Mutating a minibinder against a Veillonella transposase family protein

The target was a transposase family protein from an unclassified Veillonella, possibly just one domain of it. Its site combined a hydrophobic helical surface near the N terminus with neighboring strands and loops bearing polar and charged side chains.

Target sequence: MSTLNYIGKLLGIKAEYIKNMRETDSEHLLYVEVPARPHTCPHCHAKTTRIKGYTNRTIRHTTANEKPIRLLYRQRRYVCSCGRTFNEKTEFSSRYLRTT

Starting minibinder, 86 residues: NKKREEEEEKFFRELEEELQRAIEESESDIEVIGKFEKILKREERLARSGKFSKKYSRRARERHMMMIFMIRLIILLLRLRLRAQQ

The predicted pose of the binder on its target:
Amino acid sequence: MSTLNYIGKLLGIKAEYIKNMRETDSEHLLYVEVPARPHTCPHCHAKTTRIKGYTNRTIRHTTANEKPIRLLYRQRRYVCSCGRTFNEKTEFSSRYLRTT
Amino acid sequence: NKKREEEEEKFFRELEEELQRAIEESESDIEVIGKFEKILKREERLARSGKFSKKYSRRARERHMMMIFMIRLIILLLRLRLRAQQ
Repeated sequence: MSTLNYIGKLLGIKAEYIKNMRETDSEHLLYVEVPARPHTCPHCHAKTTRIKGYTNRTIRHTTANEKPIRLLYRQRRYVCSCGRTFNEKTEFSSRYLRTT
Repeated sequence: NKKREEEEEKFFRELEEELQRAIEESESDIEVIGKFEKILKREERLARSGKFSKKYSRRARERHMMMIFMIRLIILLLRLRLRAQQ
């Protein structure tokens, strides 16, 4: 879909990460999720694909005089065979919030 | 029926092509905003009139409302980009 691709380009995220969108009277909500993929444990350096759970994070793209845009990011949490857990790598965090 | 589904897909294909032309043929964010605002007003009128939901399926109506939302969001994002350049 070229329209969703254009939105992704303007936001600086891949369009495929945008899972749903909602508009309320007060804000624009974008539901975001990154695809599952193998991750290297930062503690023992083994690779894991095992998902322990999810953390919901809010990333705001707000202006003084415009309706705010809020990214609702459903971030995966992985678990390694070593027993330690860690969050999936993200590529769209605070960097994009600073351009407004 | 299959004929209605074909008409629904033609409608959305033509709308997507119109939006893409507006992006490609414009030389500035201001021009894109202007064209998108005209398209938005037209599609909002169609949605409010009830004519779309009488002619097409509920699934198509939901897709249409999503397209309207995406058009509004693009206009907002372009306005934000213009302000960041000041």

The binder lay with its fourth helix across the site, while its first helix reached target S2, T3 and Y6. All structures and effects described here came from computation, and none from experiment. Each candidate was made from the best design so far, the parent, and its mutations were kept only if it improved on that parent. Mutations always refer to the binder, and because they came in groups, the explanations are inferences.

The first candidate was M70T+L73I+L76Y+R83S. In the fourth helix, M70 and L73 flanked target I7, L76 lay against target E66 and I69, and R83 formed a salt bridge with that E66. The predicted effect was strongly negative. Y76 gained hydrogen bonds to target H61, but T70 lost target L4 and M21, I73 lost target L30, and the salt bridge disappeared. The new bonds apparently could not repay those losses.

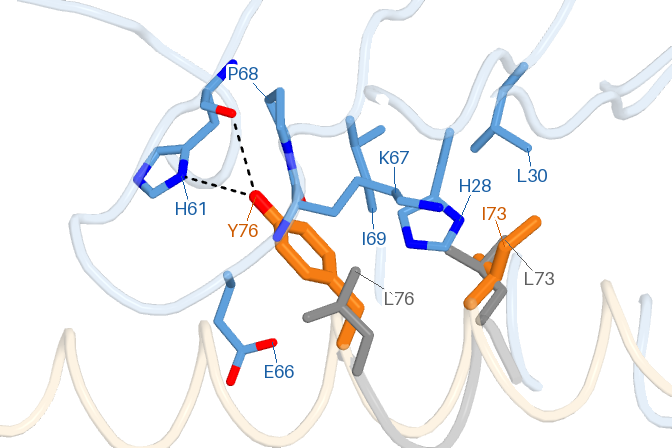
L76Y and L73I near target H28, L30, H61 and I69, with old side chains gray, new ones orange and target residues blue. Throughout, dashed lines are the polar contacts of just the one model drawn; the text follows the consensus of the predictions, so the two can differ.

Next came E16R+I23L+M70G+R83F. In the first helix, E16 hydrogen-bonded to target S2 and T3, and I23 touched target Y6; M70 and R83 held the contacts just described. The combination was computed to be highly unfavorable, and no reliable binding arrangement emerged. Glycine would strip away the methionine's packing and weaken the helix, though the polar losses could matter as much.

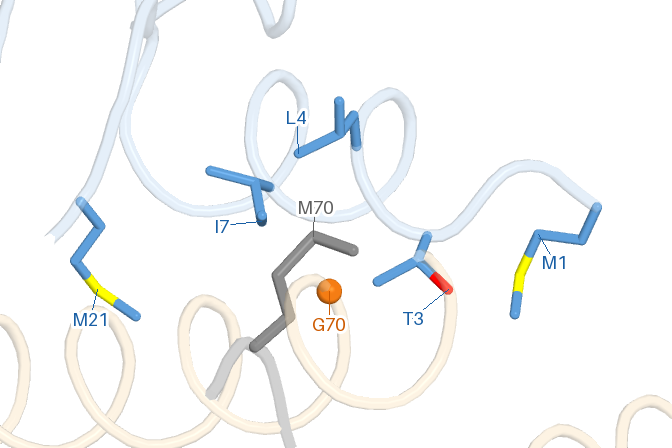
M70G beside target T3, L4, I7 and M21.

In Q20M+E37K+L76T, Q20 had only grazed target S2, E37 in the second helix had no lasting target contact, and L76 rested on target E66 and I69. The predicted effect was positive, and this became the parent. M20 settled against target S2 and T3, while T76 hydrogen-bonded to target H28 and still touched target I69. K37 stayed out of the interface. Added packing at 20 and a small hydroxyl beside the histidine were both plausible contributors.

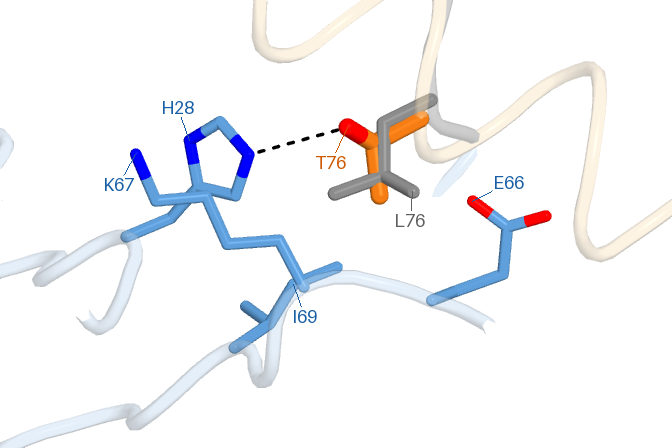
L76T among target H28, E66, K67 and I69.

I23V+F69Y+R72E+L77E altered I23's contact with target Y6, F69's with target R22 and E23, R72's salt bridge to that E23, and L77's seat on target L10, L11 and I69. It proved very unfavorable in the computation, which could not place the binder with confidence. Glutamate at 72 would face another acid, and at 77 it would press a charge into a hydrophobic patch.

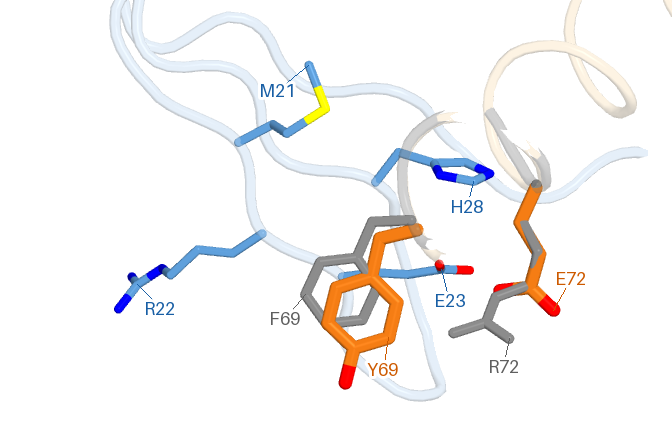
F69Y and R72E near target R22, E23 and H28, with the variant laid onto the parent's pose.

The candidate E16R+M70L+R72V+T76H replaced the residues bonding to target T3 (E16), E23 (R72) and H28 (T76), plus M70, which covered target T3, I7 and M21. A large negative effect was predicted. H76 still bonded to target H28, but R16 left the interface, V72 could make no salt bridge and L70 lost target T3. Giving up polar anchors in both helices probably outweighed what remained.

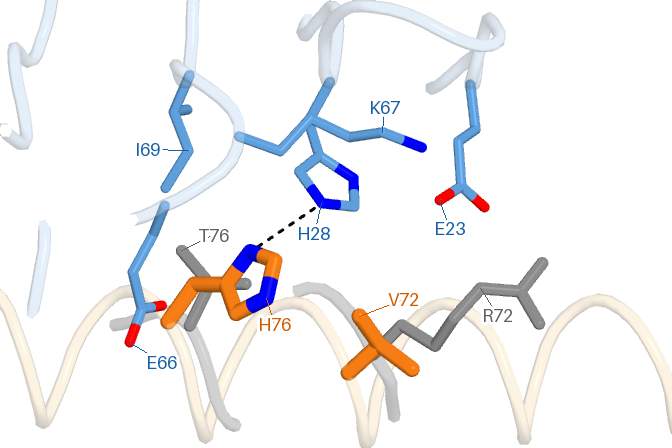
T76H and R72V near target E23, H28 and K67.

With E16D+M20Q+I74T+T76A, the mutations fell on E16 and M20, both against target S2 and T3, on I74, against target Y6 and I7, and on T76, bonded to target H28. This was computed to be unfavorable. D16 preserved the hydrogen bonds to target T3, and Q20 found the backbone of target M1. However, T74 lost target I7 and A76 had no hydroxyl for the histidine, suggesting a looser grip by the fourth helix.

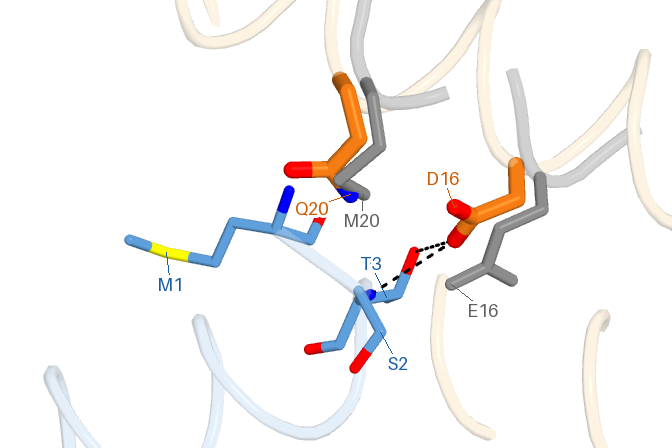
E16D and M20Q beside target M1, S2 and T3.

E16F+L19Y+L77I involved E16, bonded to target T3, L19, which brushed the same threonine, and L77, on target L10, L11 and I69. Here the predicted effect was negative. Y19 supplied a hydrogen bond to target T3, but F16 merely leaned on target M1 and S2, and I77 no longer reached target I69. Tyrosine may have been an incomplete substitute for the glutamate, and isoleucine, branching nearer the backbone, seemed to fit less well than leucine.

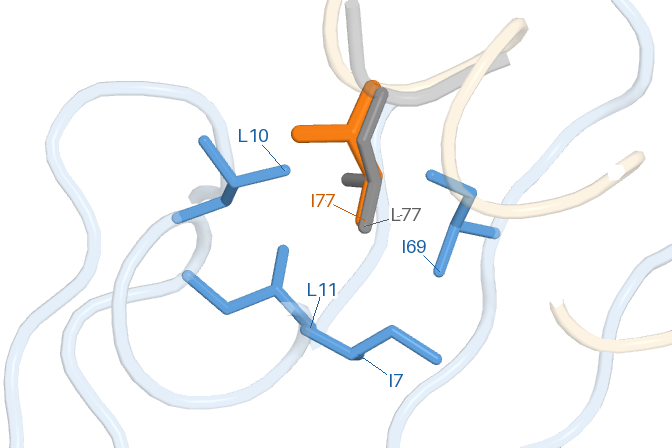
L77I against target I7, L10, L11 and I69.

In V32N+F69I+L78F+R79M, V32 of the second helix had skimmed target Y6, F69 lay on target R22 and E23, L78 touched target L10, and R79 paired with target E66. The computed effect was essentially neutral. N32 lost contact, I69 kept only target E23, F78 turned to target Y6, and M79 touched target E66 without a salt bridge. These positions looked tolerant, although gains and losses might have canceled.

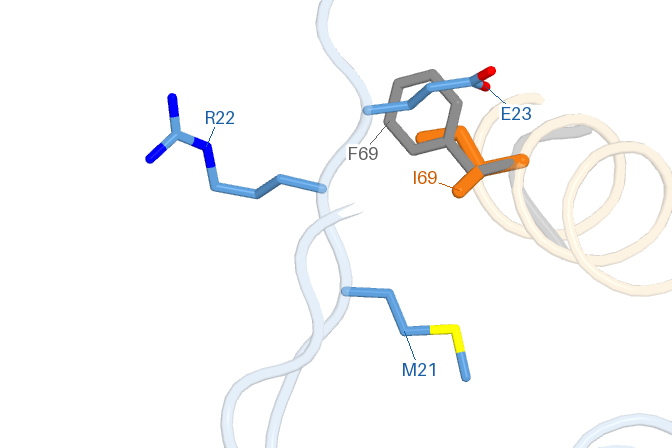
F69I near target M21, R22 and E23.

F69M+M70A+L73I+R79P again changed F69 and R79, along with M70, over target T3, I7 and M21, and L73, nestled among target I7, M21, H28, L30 and I69. The set came out as unfavorable in the prediction. M69 retained the phenylalanine's partners, but A70 hardly reached the target, I73 lost target I69, and P79 made no stable contact. The bond from T76 to target H28 also vanished. Thinner packing and a proline distorting the main binding helix were likely causes.

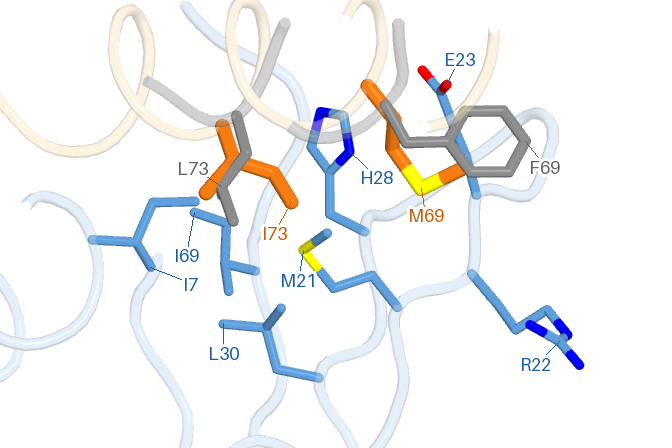
L73I and F69M near target I7, M21, R22, E23, H28 and L30.

L73F+I74Y+L78I+R83Y ran along the fourth helix, where L73 sat amid that same cluster, I74 met target Y6 and I7, L78 met target L10, and R83 paired with target E66. Its predicted effect was severely negative, with no dependable model of the complex. Adjacent aromatic rings may simply have been too large for a surface fitted by leucine and isoleucine.

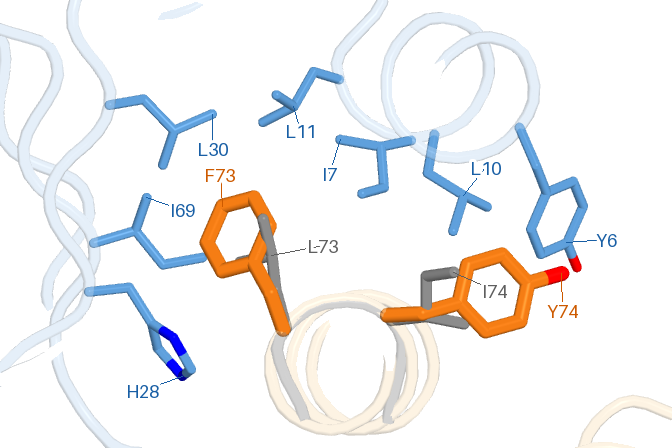
L73F and I74Y near target Y6, I7, L10 and L30, with the variant superposed on the parent's pose.

For E9R+I23V+F69M+L80A, E9 in the first helix had no persistent target partner, I23 touched target Y6, F69 touched target R22 and E23, and L80 lay against target H61, T63 and E66. The result was computed to be favorable, and all four mutations passed into the new parent. R9 stayed clear, V23 and M69 kept their predecessors' partners, and A80 gave up target H61. Elsewhere, M20 gained target Y6 and T76 gained target K67. Smaller or more flexible side chains perhaps let the helices settle, but the contacts did not single out a cause.

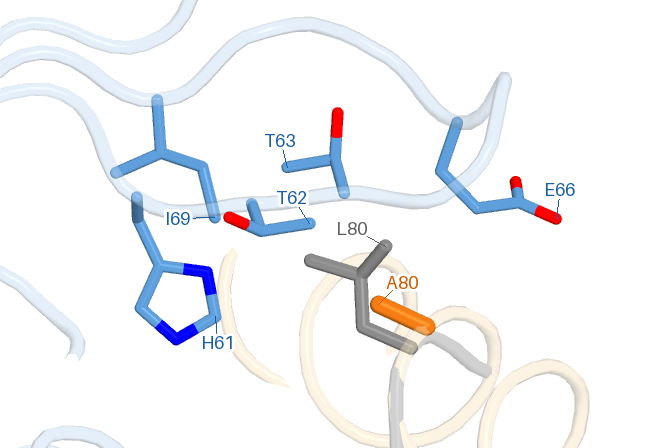
L80A beside target H61, T62, T63 and E66.

M69Y+L77F+R79V+A80K replaced M69 on target R22 and E23, L77 on target L10, L11, H61 and I69, R79 paired with target E66, and A80 on target T63 and E66. The prediction showed a negative effect. Y69 held the same partners, but F77 lost target H61, V79 lost the salt bridge, and K80 shifted to target T62 and T63. Since losing R79 had been tolerated before, extra bulk at 77 and 80 seemed the likelier problem.

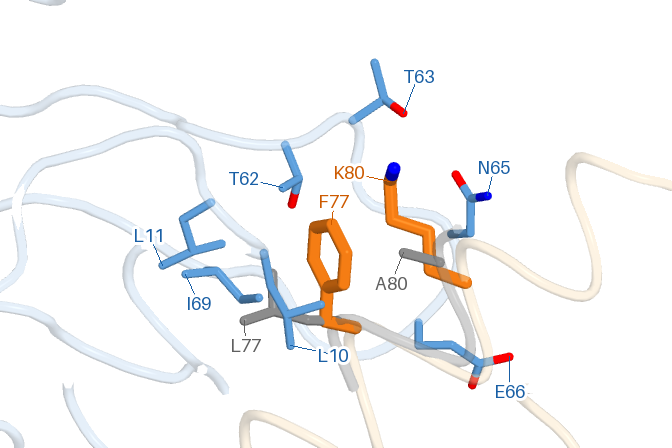
L77F and A80K near target L10, L11, T62, T63 and I69.

In E16N+I74G+T76W, E16 had bonded to target T3, I74 had covered target Y6, I7 and L10, and T76 had bonded to target H28. Together the mutations were computed to be markedly unfavorable. N16 kept the hydrogen bonds, but G74 left the target helix almost uncovered, and W76 abandoned the histidine for target T63, K67 and I69. Lost hydrophobic packing and an oversized ring probably both hurt.

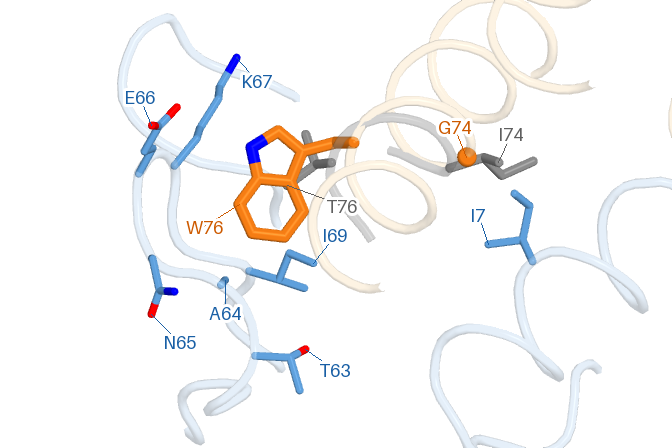
T76W and I74G near target I7, T63, K67 and I69.

E16P+L77E+R81E changed E16 at target T3, L77 in its hydrophobic seat, and R81, which only brushed target L10. The predicted effect was heavily negative, and the binder's placement became uncertain. As in the earlier candidate containing L77E, an acid against target L10 and L11 was a prime suspect, although proline would also disrupt the first helix and remove its hydrogen bonds to the target.

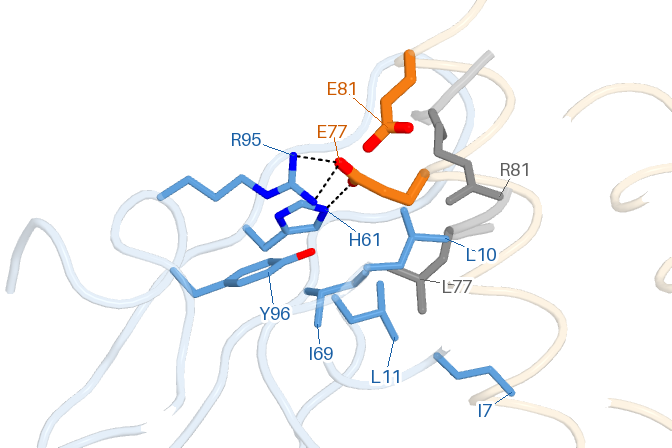
L77E and R81E near target L10, L11, I69 and R95.

R72K+L73T+T76R+R79H concerned the salt bridges from R72 to target E23 and from R79 to target E66, the central packing of L73, and the bond from T76 to target H28. Computation rated it strongly unfavorable. K72 kept its bridge and R76 added another to target E23, but R76 also approached the positive charge of target K67. T73 bonded to target H28 while losing target I69, and H79 made only glancing contact. Charge repulsion and a polar residue in the hydrophobic center could explain the decline.

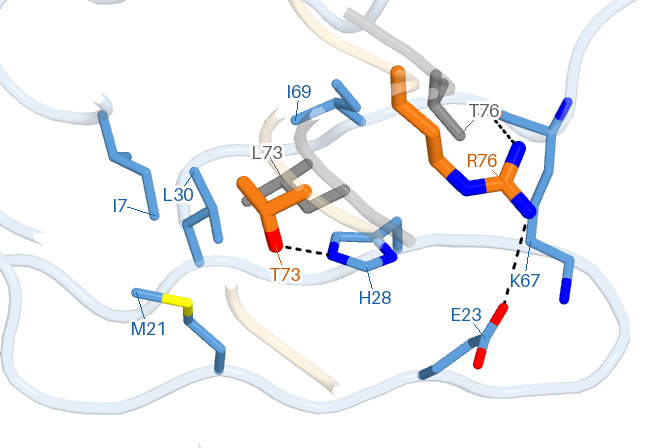
T76R and L73T near target I7, E23, H28, K67 and I69.

In E17D+R61T+R83K, neither E17 in the first helix nor R61 in the fourth engaged the target, whereas R83 touched target A64 and paired with target E66. The predicted effect was negligible. D17 and T61 remained outside the interface, and K83 reproduced the arginine's contacts, suggesting that either basic residue could serve there.

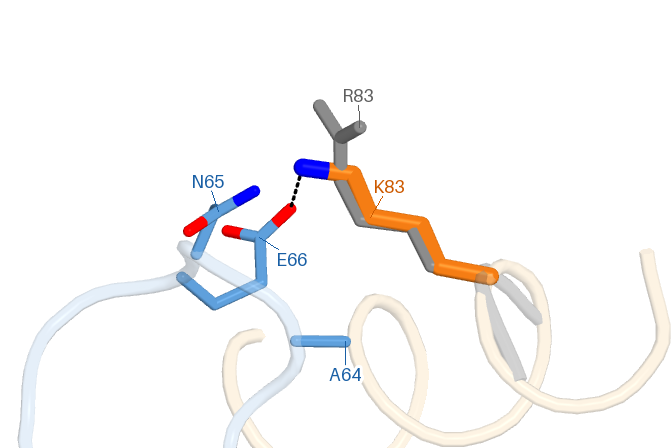
R83K beside target A64, N65 and E66.

T76S+R79K+R83K modified T76, bonded to target H28 and touching target K67 and I69, and both arginines paired with target E66. It was computed to make little difference. S76 retained the hydrogen bond despite less packing, and K79 kept its salt bridge. K83 drifted from the glutamate, while the backbone of A80 bonded to target T63. A small hydroxyl at 76 and one nearby basic partner for target E66 appeared sufficient.

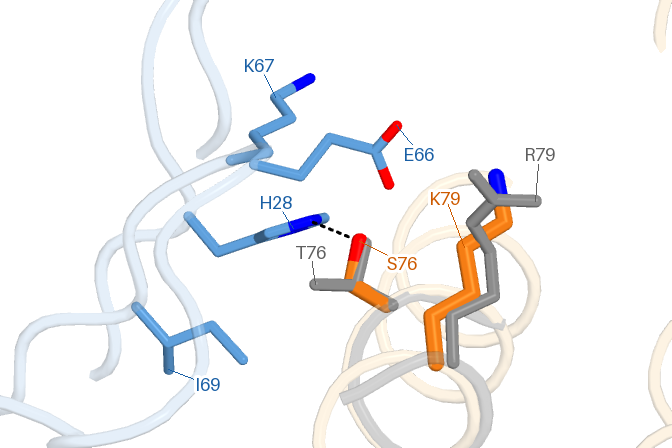
T76S and R79K near target H28, E66, K67 and I69.

The best design was therefore the parent carrying E9R+Q20M+I23V+E37K+F69M+L76T+L80A. It was computed to be far more favorable than the start, with a confidently modelled interface.

Final sequence: NKKREEEERKFFRELEEELMRAVEESESDIEVIGKFKKILKREERLARSGKFSKKYSRRARERHMMMIMMIRLIITLLRARLRAQQ

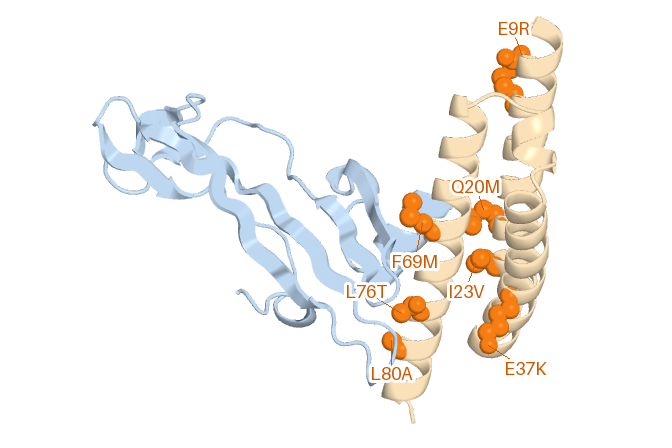
The whole final complex, with the target pale blue, the binder pale orange and side chains that differ from the start as orange spheres.

For this target, the predictions favored an unbroken helix with a hydrophobic face: methionine at binder position 70, leucine at 73 and 77, and isoleucine at 74, covering target Y6, I7, L10, L11, M21, L30 and I69. Every candidate that altered one of these fared worse, though always alongside other mutations. Beside that face, they favored threonine or serine at 76 to bond with target H28, a basic residue at 72 for target E23, and a basic residue at 79 or 83 for target E66. The best design also had a small alanine at 80, while position 69 accepted several nonpolar shapes. In the first helix, the preference was for glutamate at 16, bonded to target T3, with methionine at 20 and a branched aliphatic residue at 23 against target Y6. The predictions argued against charges or aromatic rings in the hydrophobic center, bulky residues at 76, an acid facing target E23, and glycine or proline in the binding helices.